# Reading a minibinder interface with alpha-1-acid glycoprotein

The target is simian alpha-1-acid glycoprotein: MALSWVLTVLSLLPLLEAQIPLCANLVPVPITNATLDQISGKWFYIASAFRNEEHNKSIHEIQATFFYFTPNKTEDTIFLRQYQTRQNQCIYNTSYLNVQRENGTISKYVGGQEHFAHLLILRDRKTFMLAFEVNDEKNWGVSVYADKPETTEEQLGEFYEALDCLRIPRSDVVYTDQKKDKCEPLERQHEKEKKQEEGES

The starting binder has 84 residues: LEELAREIREEIREAMEEVGEDAPPDEQVEEIRRRLDEVIPGDDGETAVLPVRLTTPDGEPVEYALEFTSSDEEAREAIREAAR

The predicted pose of the binder on its target:
């Protein structure tokens, strides 16, 4: 009787201790109008790390990325224009992201499933992270973006702290190299087209 | 400058005619044909870029910036690759 009760209680304790501690840098923060204003504009994909090896391999294929966020505060959407260089070739696409203000998340449908990321603006207000679960709780990924194509090591401090908390080795971080960008000619053409359309109106 | 882009556009046009004579229509080849007048200068003054709009296998629209050089053979090879 007493031994059976003790074994039952002890089996519950490991489950409670196995819970991932709350990470200060990953605490959800509601998205406000000010948040949306802060992320409006041009951003550069700087680095990421994923625990899953397949995703980590996939992000090595990305040489450079920059994109534009255009929030719509009424519809709670973000219009994304993304310029990505892979295999020395520019690929451009657009999509709409959904905003879940109370949850502090943004999302997109991929293959009929909605995928969520926590939006985390860093203390310098010139850097933000996306933190998301890929397929299960233990398959986290974190990506970091900046308003300029290169960052200082200090700017990435909060990113490295988040990886430590998630137990993702810093050796797994994959950095882009914006000097490999092939999208500038296409971006230039899109800007010309936009100006011509406005001038004719 | 724009003279290089114009020269590369003409080479692409000639290669497209060669492919079109012997191959069935392909979505990428047809998009290249439609967009041929939109060739733009590349970053380095030795290349030109052709924006093409395609659909991924997942059905998502995407725009590629296909890169071409001034070499006749490289332009023809790029078109043959696109036709596959």
């Amino acid at each position: 009787m007493a031994l059976s009760w003790v074994l039952t209680v002890l089996s519950l304790l490991p489950l409670l201790e196995a819970q991932i501690p709350l990470c200060a840098n990953l605490v959800p923060v509601p998205i406000t109008n000010a948040t949306l204003d802060q992320i409006s504009g041009k951003w550069f994909y700087i680095a990421s790390a994923f625990r899953n090896e397949e995703h980590n391999k996939s992000i090595h294929e990305i040489q450079a990325t920059f994109f534009y966020f255009t929030p719509n505060k009424t519809e709670d959407t973000i219009f994304l224009r993304q310029y990505q260089t892979r295999q020395n070739q520019c690929i451009y696409n657009t999509s709409y992201l959904n905003v879940q203000r109370e949850n502090g998340t943004i999302s997109k449908y991929v293959g009929g499933q909605e995928h969520f990321a926590h939006l985390l603006i860093l203390r310098d207000r010139k850097t933000f992270m996306l933190a998301f679960e890929v397929n299960d709780e233990k398959n986290w990924g974190v990506s970091v973006y900046a308003d300029k194509p290169e960052t200082t090591e200090e700017q990435l401090g909060e990113f490295y702290e988040a990886l430590d908390c998630l137990r993702i080795p810093r050796s797994d971080v994959v950095y882009t190299d914006q000097k490999k960008d092939k999208c500038e000619p296409l971006e230039r053409q899109h800007e010309k087209e936009k100006k011509q359309e406005e001038g004719e109106s | 400058l724009e003279e290089l882009a114009r020269e590369i556009r003409e080479e692409i046009r000639e290669a497209m005619e060669e492919v079109g004579e012997d191959a069935p229509p392909d979505e990428q080849v047809e998009e290249i044909r439609r967009r041929l007048d939109e060739v733009i200068p590349g970053d380095d003054g030795e290349t030109a870029v052709l924006p093409v709009r395609l659909t991924t296998p997942d059905g998502e629209p995407v725009e590629y910036a296909l890169e071409f050089t001034s070499s006749d053979e490289e332009a023809r090879e790029a078109i043959r690759e696109a036709a596959r």

The site covers the target's strand residues Gln89 to Ser95, nearby Lys108, and a mostly helical stretch from Lys182 to His190. All structures and outcomes here are model predictions, unverified by experiment. Each mutant is made from the best design so far, called the current lead. At first this is the starting binder, which cannot be placed reliably on the target.

## 1. p.Pro41Ser

Q: Binder loop residue Pro41 has no assignable contacts. Is p.Pro41Ser predicted to be better, worse or a tie?

A: Worse, so it is dropped. Placement stays uncertain. Serine may loosen a loop that proline stiffens.

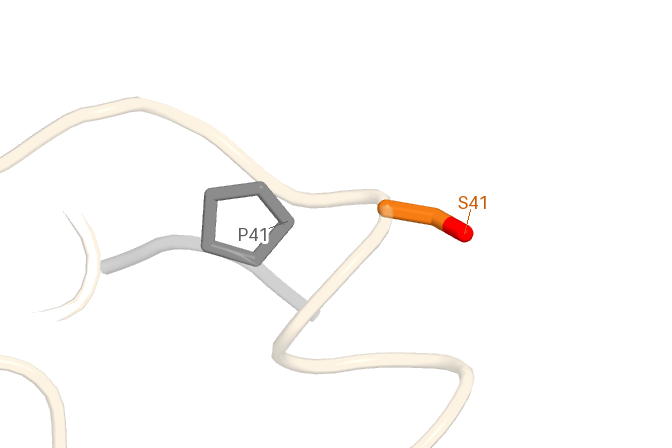
p.Pro41Ser, old binder overlaid on the new pose, with the old side chain gray, the new one orange and no target residue (otherwise blue) in range. Here and below, any dashes link polar atoms that lie close in one sampled model; the text goes by what most predictions agree on, which may be fewer bonds.

## 2. p.Ser70Pro

Q: Binder Ser70, also in a loop, has no known partner. How would you characterise binding after p.Ser70Pro?

A: About unchanged in the prediction, so the current lead stays. No reliable pose emerges.

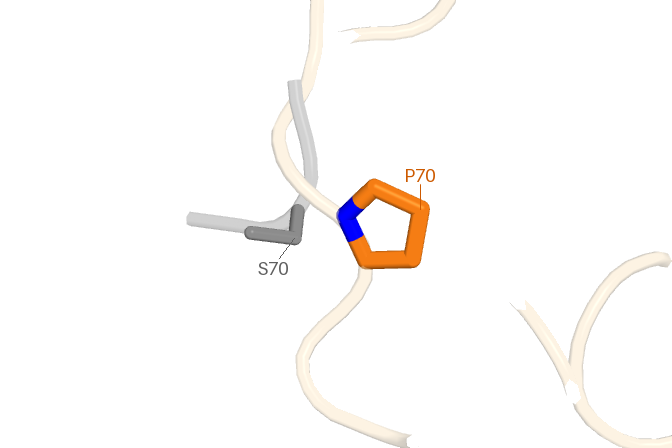
p.Ser70Pro, old binder overlaid on the new pose, with no target residue nearby.

## 3. p.Ala65Met

Q: Ala65, in the binder's second strand, has no established contacts. Does p.Ala65Met retain less predicted affinity than the current lead?

A: Yes, it retains less, and alanine stays. Methionine adds bulk, but there is no trustworthy pose to explain the loss.

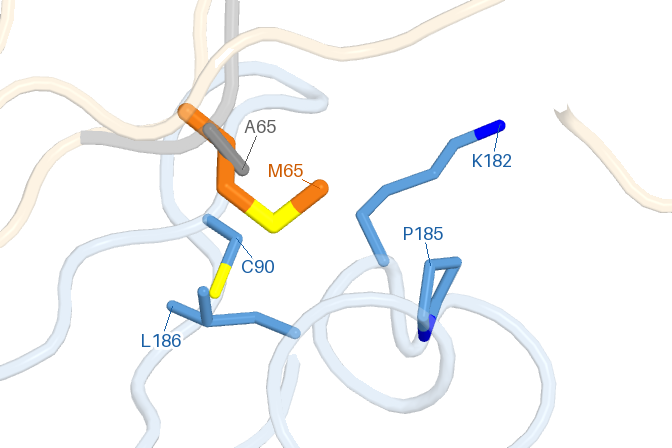
p.Ala65Met with target Cys90, Lys182, Pro185 and Leu186.

## 4. p.Tyr64Glu

Q: Neighbouring binder Tyr64 also lacks established contacts. What would you expect p.Tyr64Glu to do to binding?

A: It is predicted to weaken it, and is dropped. Placement remains unresolved, though glutamate generally suits strands less well than tyrosine.

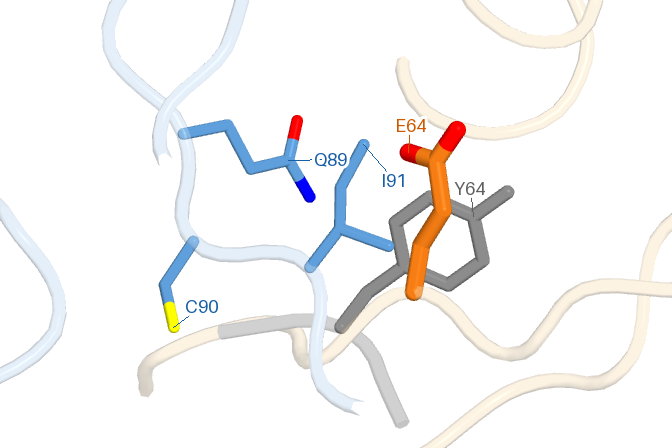
p.Tyr64Glu with target Gln89, Cys90 and Ile91.

## 5. p.Pro41Ala

Q: Binder loop residue Pro41 still has no assignable partner. Would you tag p.Pro41Ala better, worse or a tie?

A: Worse, by prediction, and proline stays. The pose is again uncertain. Both serine and alanine lose ground, suggesting that proline's rigidity matters.

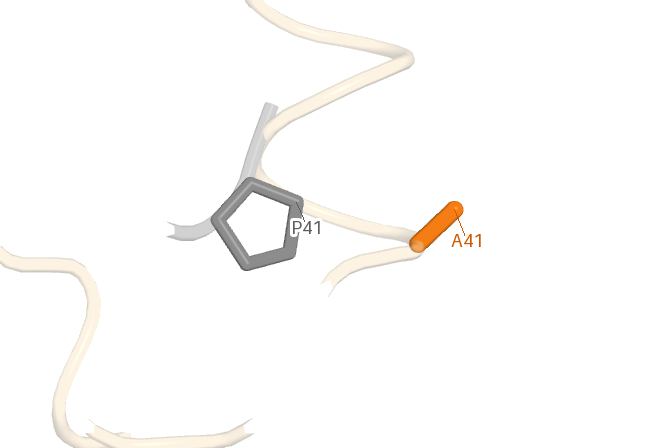
p.Pro41Ala, old binder overlaid on the new pose, with no target residue nearby.

## 6. p.Pro25Leu

Q: Pro25, in the binder's second helix, has no known contacts. What is the binding outcome of p.Pro25Leu?

A: Greatly improved predicted binding, making this the current lead. The binder now docks confidently, yet Leu25 makes no lasting target contact. The benefit is probably indirect, perhaps through a change in how the helix begins or packs.

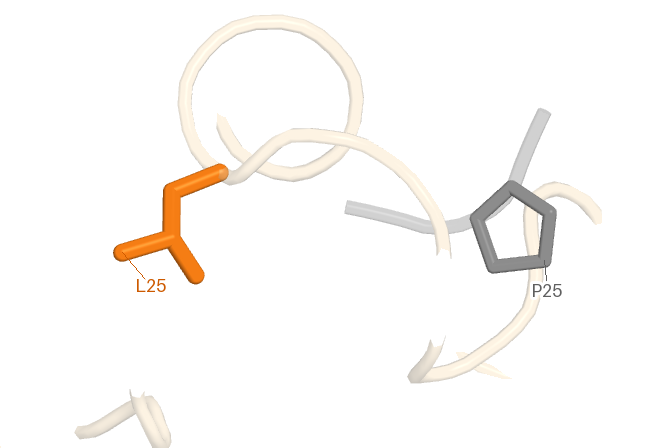
p.Pro25Leu, old binder overlaid on the new pose, with no target residue nearby.

## 7. p.Val49Tyr

Q: Val49, in the binder's first strand, grazes target Pro185 and Gln189. Does p.Val49Tyr retain less predicted affinity?

A: Yes, far less, so it is dropped. The docking becomes unreliable. In this arrangement, the larger ring may lack room beside the target helix.

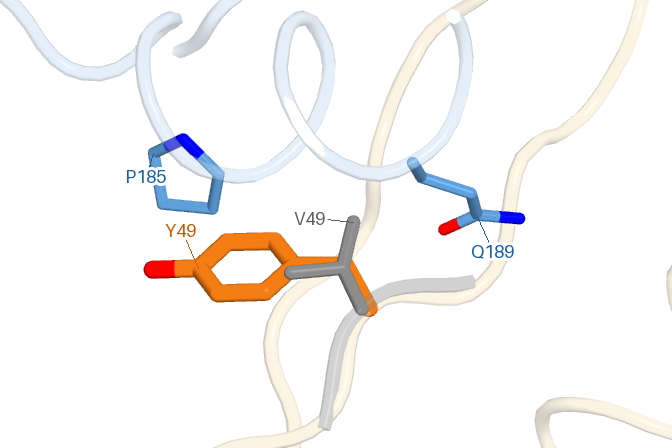
p.Val49Tyr overlaid on the earlier pose, with target Pro185 and Gln189.

## 8. p.Ser70Ala

Q: Binder loop residue Ser70 makes no consistent target contact. What, if anything, should p.Ser70Ala do to binding?

A: Next to nothing is predicted, and serine stays. Ala70 is equally unengaged. Binder Glu60 gains a salt bridge to target Lys108, without evident net benefit.

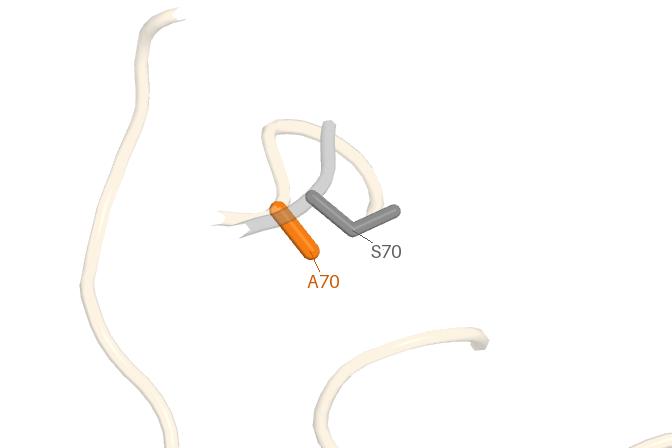
p.Ser70Ala, with no target residue in range.

## 9. p.Pro61Ile

Q: Pro61, in the binder's second strand, brushes target Asn93. Is p.Pro61Ile better, worse or a tie?

A: Worse in the model, so proline stays. Isoleucine brushes Asn93 too, so the contacts leave the loss unexplained.

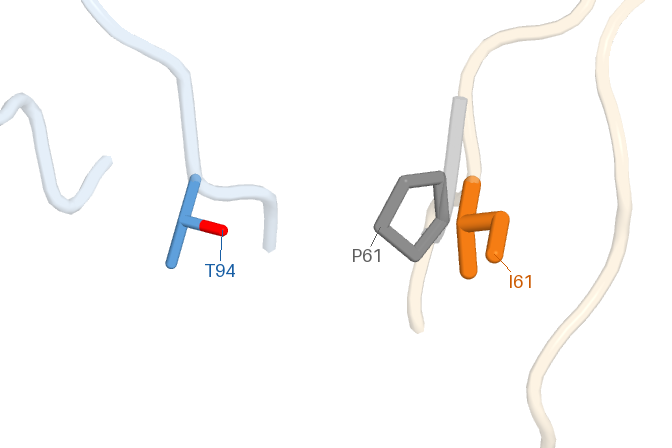
p.Pro61Ile with target Thr94.

## 10. p.Ala65His

Q: Binder Ala65 hydrogen-bonds through its backbone to target Gln89 and the Cys90 backbone, and rests against Cys90 and Leu186. How does binding fare with p.Ala65His?

A: It is predicted to be severely impaired, and alanine stays. No dependable pose survives. With methionine also unfavourable earlier, this strand position probably needs a small side chain so the backbones can meet.

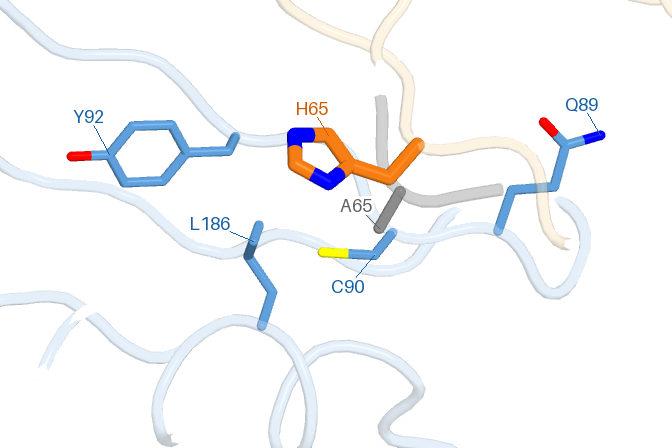
p.Ala65His with target Gln89, Cys90, Tyr92 and Leu186.

## 11. p.Tyr64Phe

Q: Binder strand residue Tyr64 lies against target Gln89 and Ile91. Does p.Tyr64Phe retain less predicted affinity?

A: Yes, it retains less and is dropped. Phenylalanine touches the same two residues. The missing hydroxyl seems to matter, although the contacts do not show why.

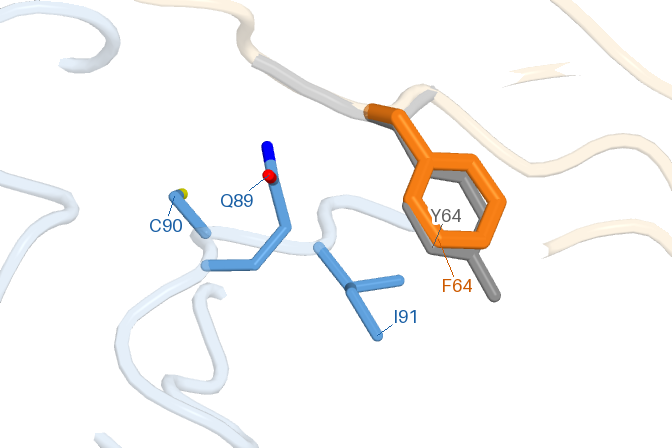
p.Tyr64Phe with target Gln89, Cys90 and Ile91.

## 12. p.Tyr64Trp

Q: With binder Tyr64 still against target Gln89 and Ile91, what would you expect of p.Tyr64Trp?

A: Much weaker predicted binding, so tyrosine stays. Tryptophan keeps both contacts and hydrogen-bonds to Gln89, while binder Val62 meets target Asn93. However, binder Ala65 loses its bond to Gln89 and its contact with target Leu186. The larger ring may unseat its neighbour, costing more than the new contacts repay.

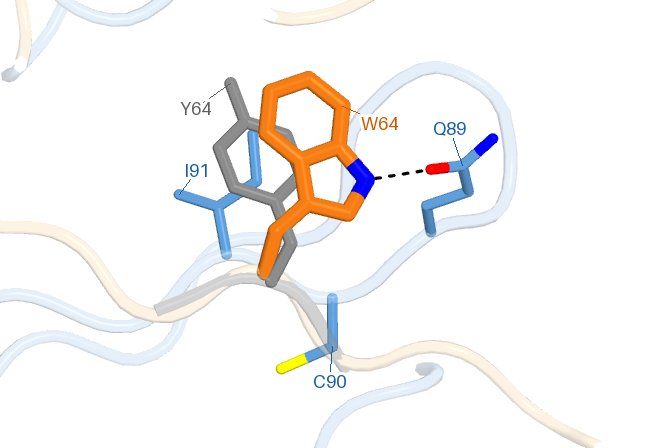
p.Tyr64Trp with target Gln89, Cys90 and Ile91.

## 13. p.Ala23Gly

Q: Binder loop residue Ala23 has no lasting target contact. Would you tag p.Ala23Gly better, worse or a tie?

A: Far better by prediction, and it becomes the current lead. Gly23 has no stable contact either, but the pose shifts. Binder Ile40 now meets target Pro185 and Gln189. Against that, binder Ala65 loses its hydrogen bond to Gln89, and binder Glu38 approaches the like-charged target Glu193. Glycine's backbone freedom may let the binder settle against the target helix, outweighing these costs.

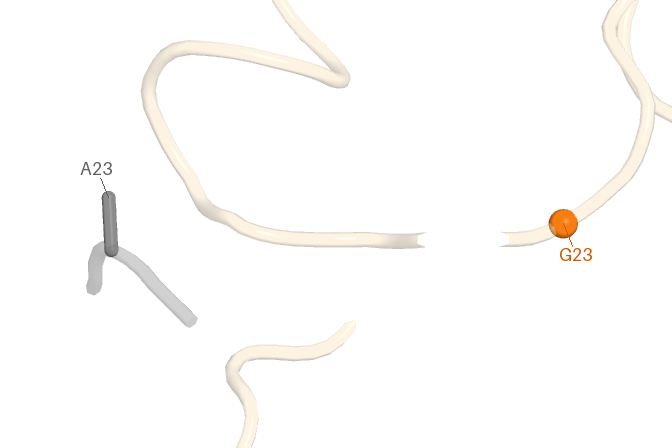
p.Ala23Gly, old binder overlaid on the new pose, with no target residue nearby.

## 14. p.Val49Tyr

Q: In the current lead, binder strand residue Val49 has no consistent target contact. How would you characterise binding after p.Val49Tyr?

A: Improved in the prediction, so this becomes the current lead. Tyr49 rests on target Pro185, and aromatic rings often pair well with proline. Binder Glu60 loses a hydrogen bond to target Ser95, and binder Leu66 leaves target Gln89. The same edit does badly in mutant 7, so the shifted pose has probably made room for it.

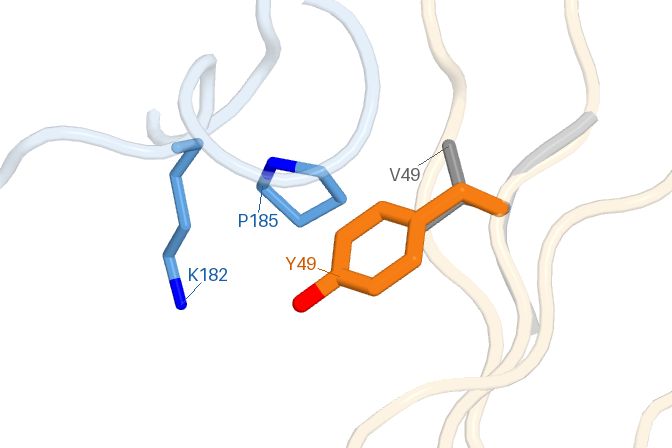
p.Val49Tyr with target Lys182 and Pro185.

## 15. p.Tyr64Arg

Q: Binder Tyr64 now leans on target Ile91. Does p.Tyr64Arg retain less predicted affinity?

A: Yes, far less, and tyrosine stays. Arginine touches Ile91 and hydrogen-bonds to target Gln89, but the current lead's salt bridge from binder Glu60 to target Lys108 is lost. A flexible, charged chain probably covers nonpolar Ile91 less well than tyrosine does.

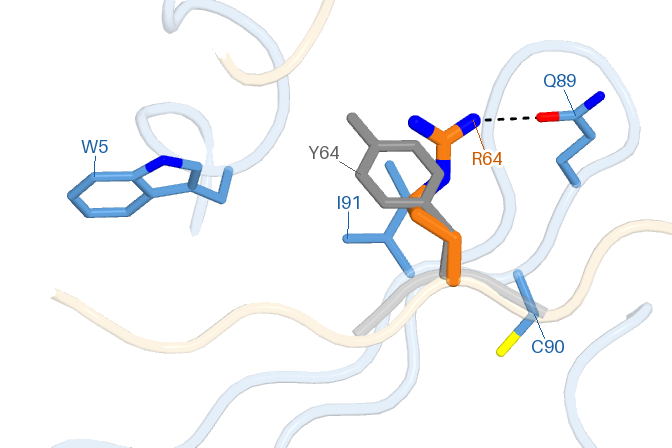
p.Tyr64Arg with target Trp5, Gln89, Cys90 and Ile91.

## 16. p.Ala48Val

Q: Ala48, in the binder's first strand, has no stable target partner. What should p.Ala48Val do to binding?

A: It is predicted to weaken it greatly, and is dropped. The binder can no longer be placed reliably. The branched side chain may disturb the binder's own packing.

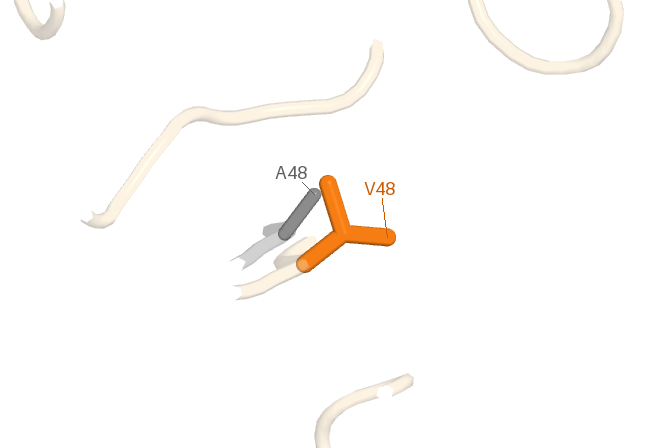
p.Ala48Val, with no target residue in range.

## 17. p.Ile40Val

Q: Binder loop residue Ile40 sits against target Pro185, Leu186 and Gln189. Is p.Ile40Val better, worse or a tie?

A: Far worse in the model, so isoleucine stays. Valine keeps Pro185 and Gln189 but loses Leu186. Being one carbon shorter, it probably leaves this largely hydrophobic patch underfilled.

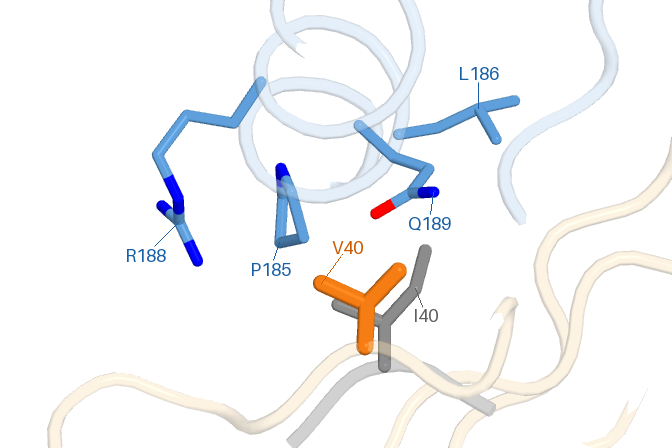
p.Ile40Val with target Pro185, Leu186, Arg188 and Gln189.

## 18. p.Glu17His

Q: Glu17, in the binder's first helix, makes no persistent target contact. What is the binding outcome of p.Glu17His?

A: Predicted binding is about unchanged, and the current lead stays. Histidine finds no regular partner either, which may explain the tie.

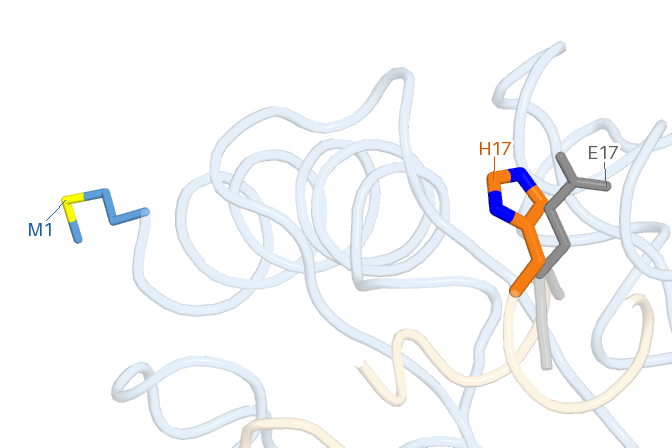
p.Glu17His with target Met1.

## What this target wants from a binder

The best design is mutant 14, carrying p.Pro25Leu + p.Ala23Gly + p.Val49Tyr. It has a confidently modelled interface and is predicted to bind far better than the start.

Its sequence is: LEELAREIREEIREAMEEVGEDGPLDEQVEEIRRRLDEVIPGDDGETAYLPVRLTTPDGEPVEYALEFTSSDEEAREAIREAAR

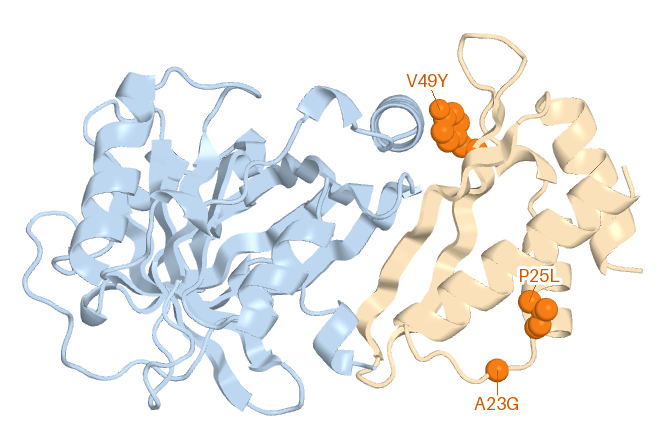
The final complex, with the target pale blue, the binder pale orange and side chains that differ from the start as orange spheres.

The predictions favor a binder strand paired with the target's, with backbone hydrogen bonds from binder Glu63 and Ala65 to target Tyr92 and Cys90, respectively. Position 65 does best small. At 64, tyrosine over target Ile91 beats phenylalanine, tryptophan, glutamate and arginine.

At the target helix, they favor an isoleucine at binder position 40 that reaches Leu186 and, once Gly23 is present, a tyrosine at 49 against Pro185.

Other modelled contacts are untested by direct edits. Binder Asp43, Glu60 and Glu67 form salt bridges with target Arg188, Lys108 and Lys182, respectively. Binder Asp58 hydrogen-bonds to the target's Gly111 backbone, binder Glu63 bonds to target His190, and binder Val19 touches target Trp5.

Away from the main contacts, the predictions favor binder Leu25, Gly23, Pro41, Pro61 and Ala48, probably for their effects on shape. They argue against adding bulk at 48 or 65, shortening Ile40, or trading Tyr64 for an extra hydrogen bond to target Gln89.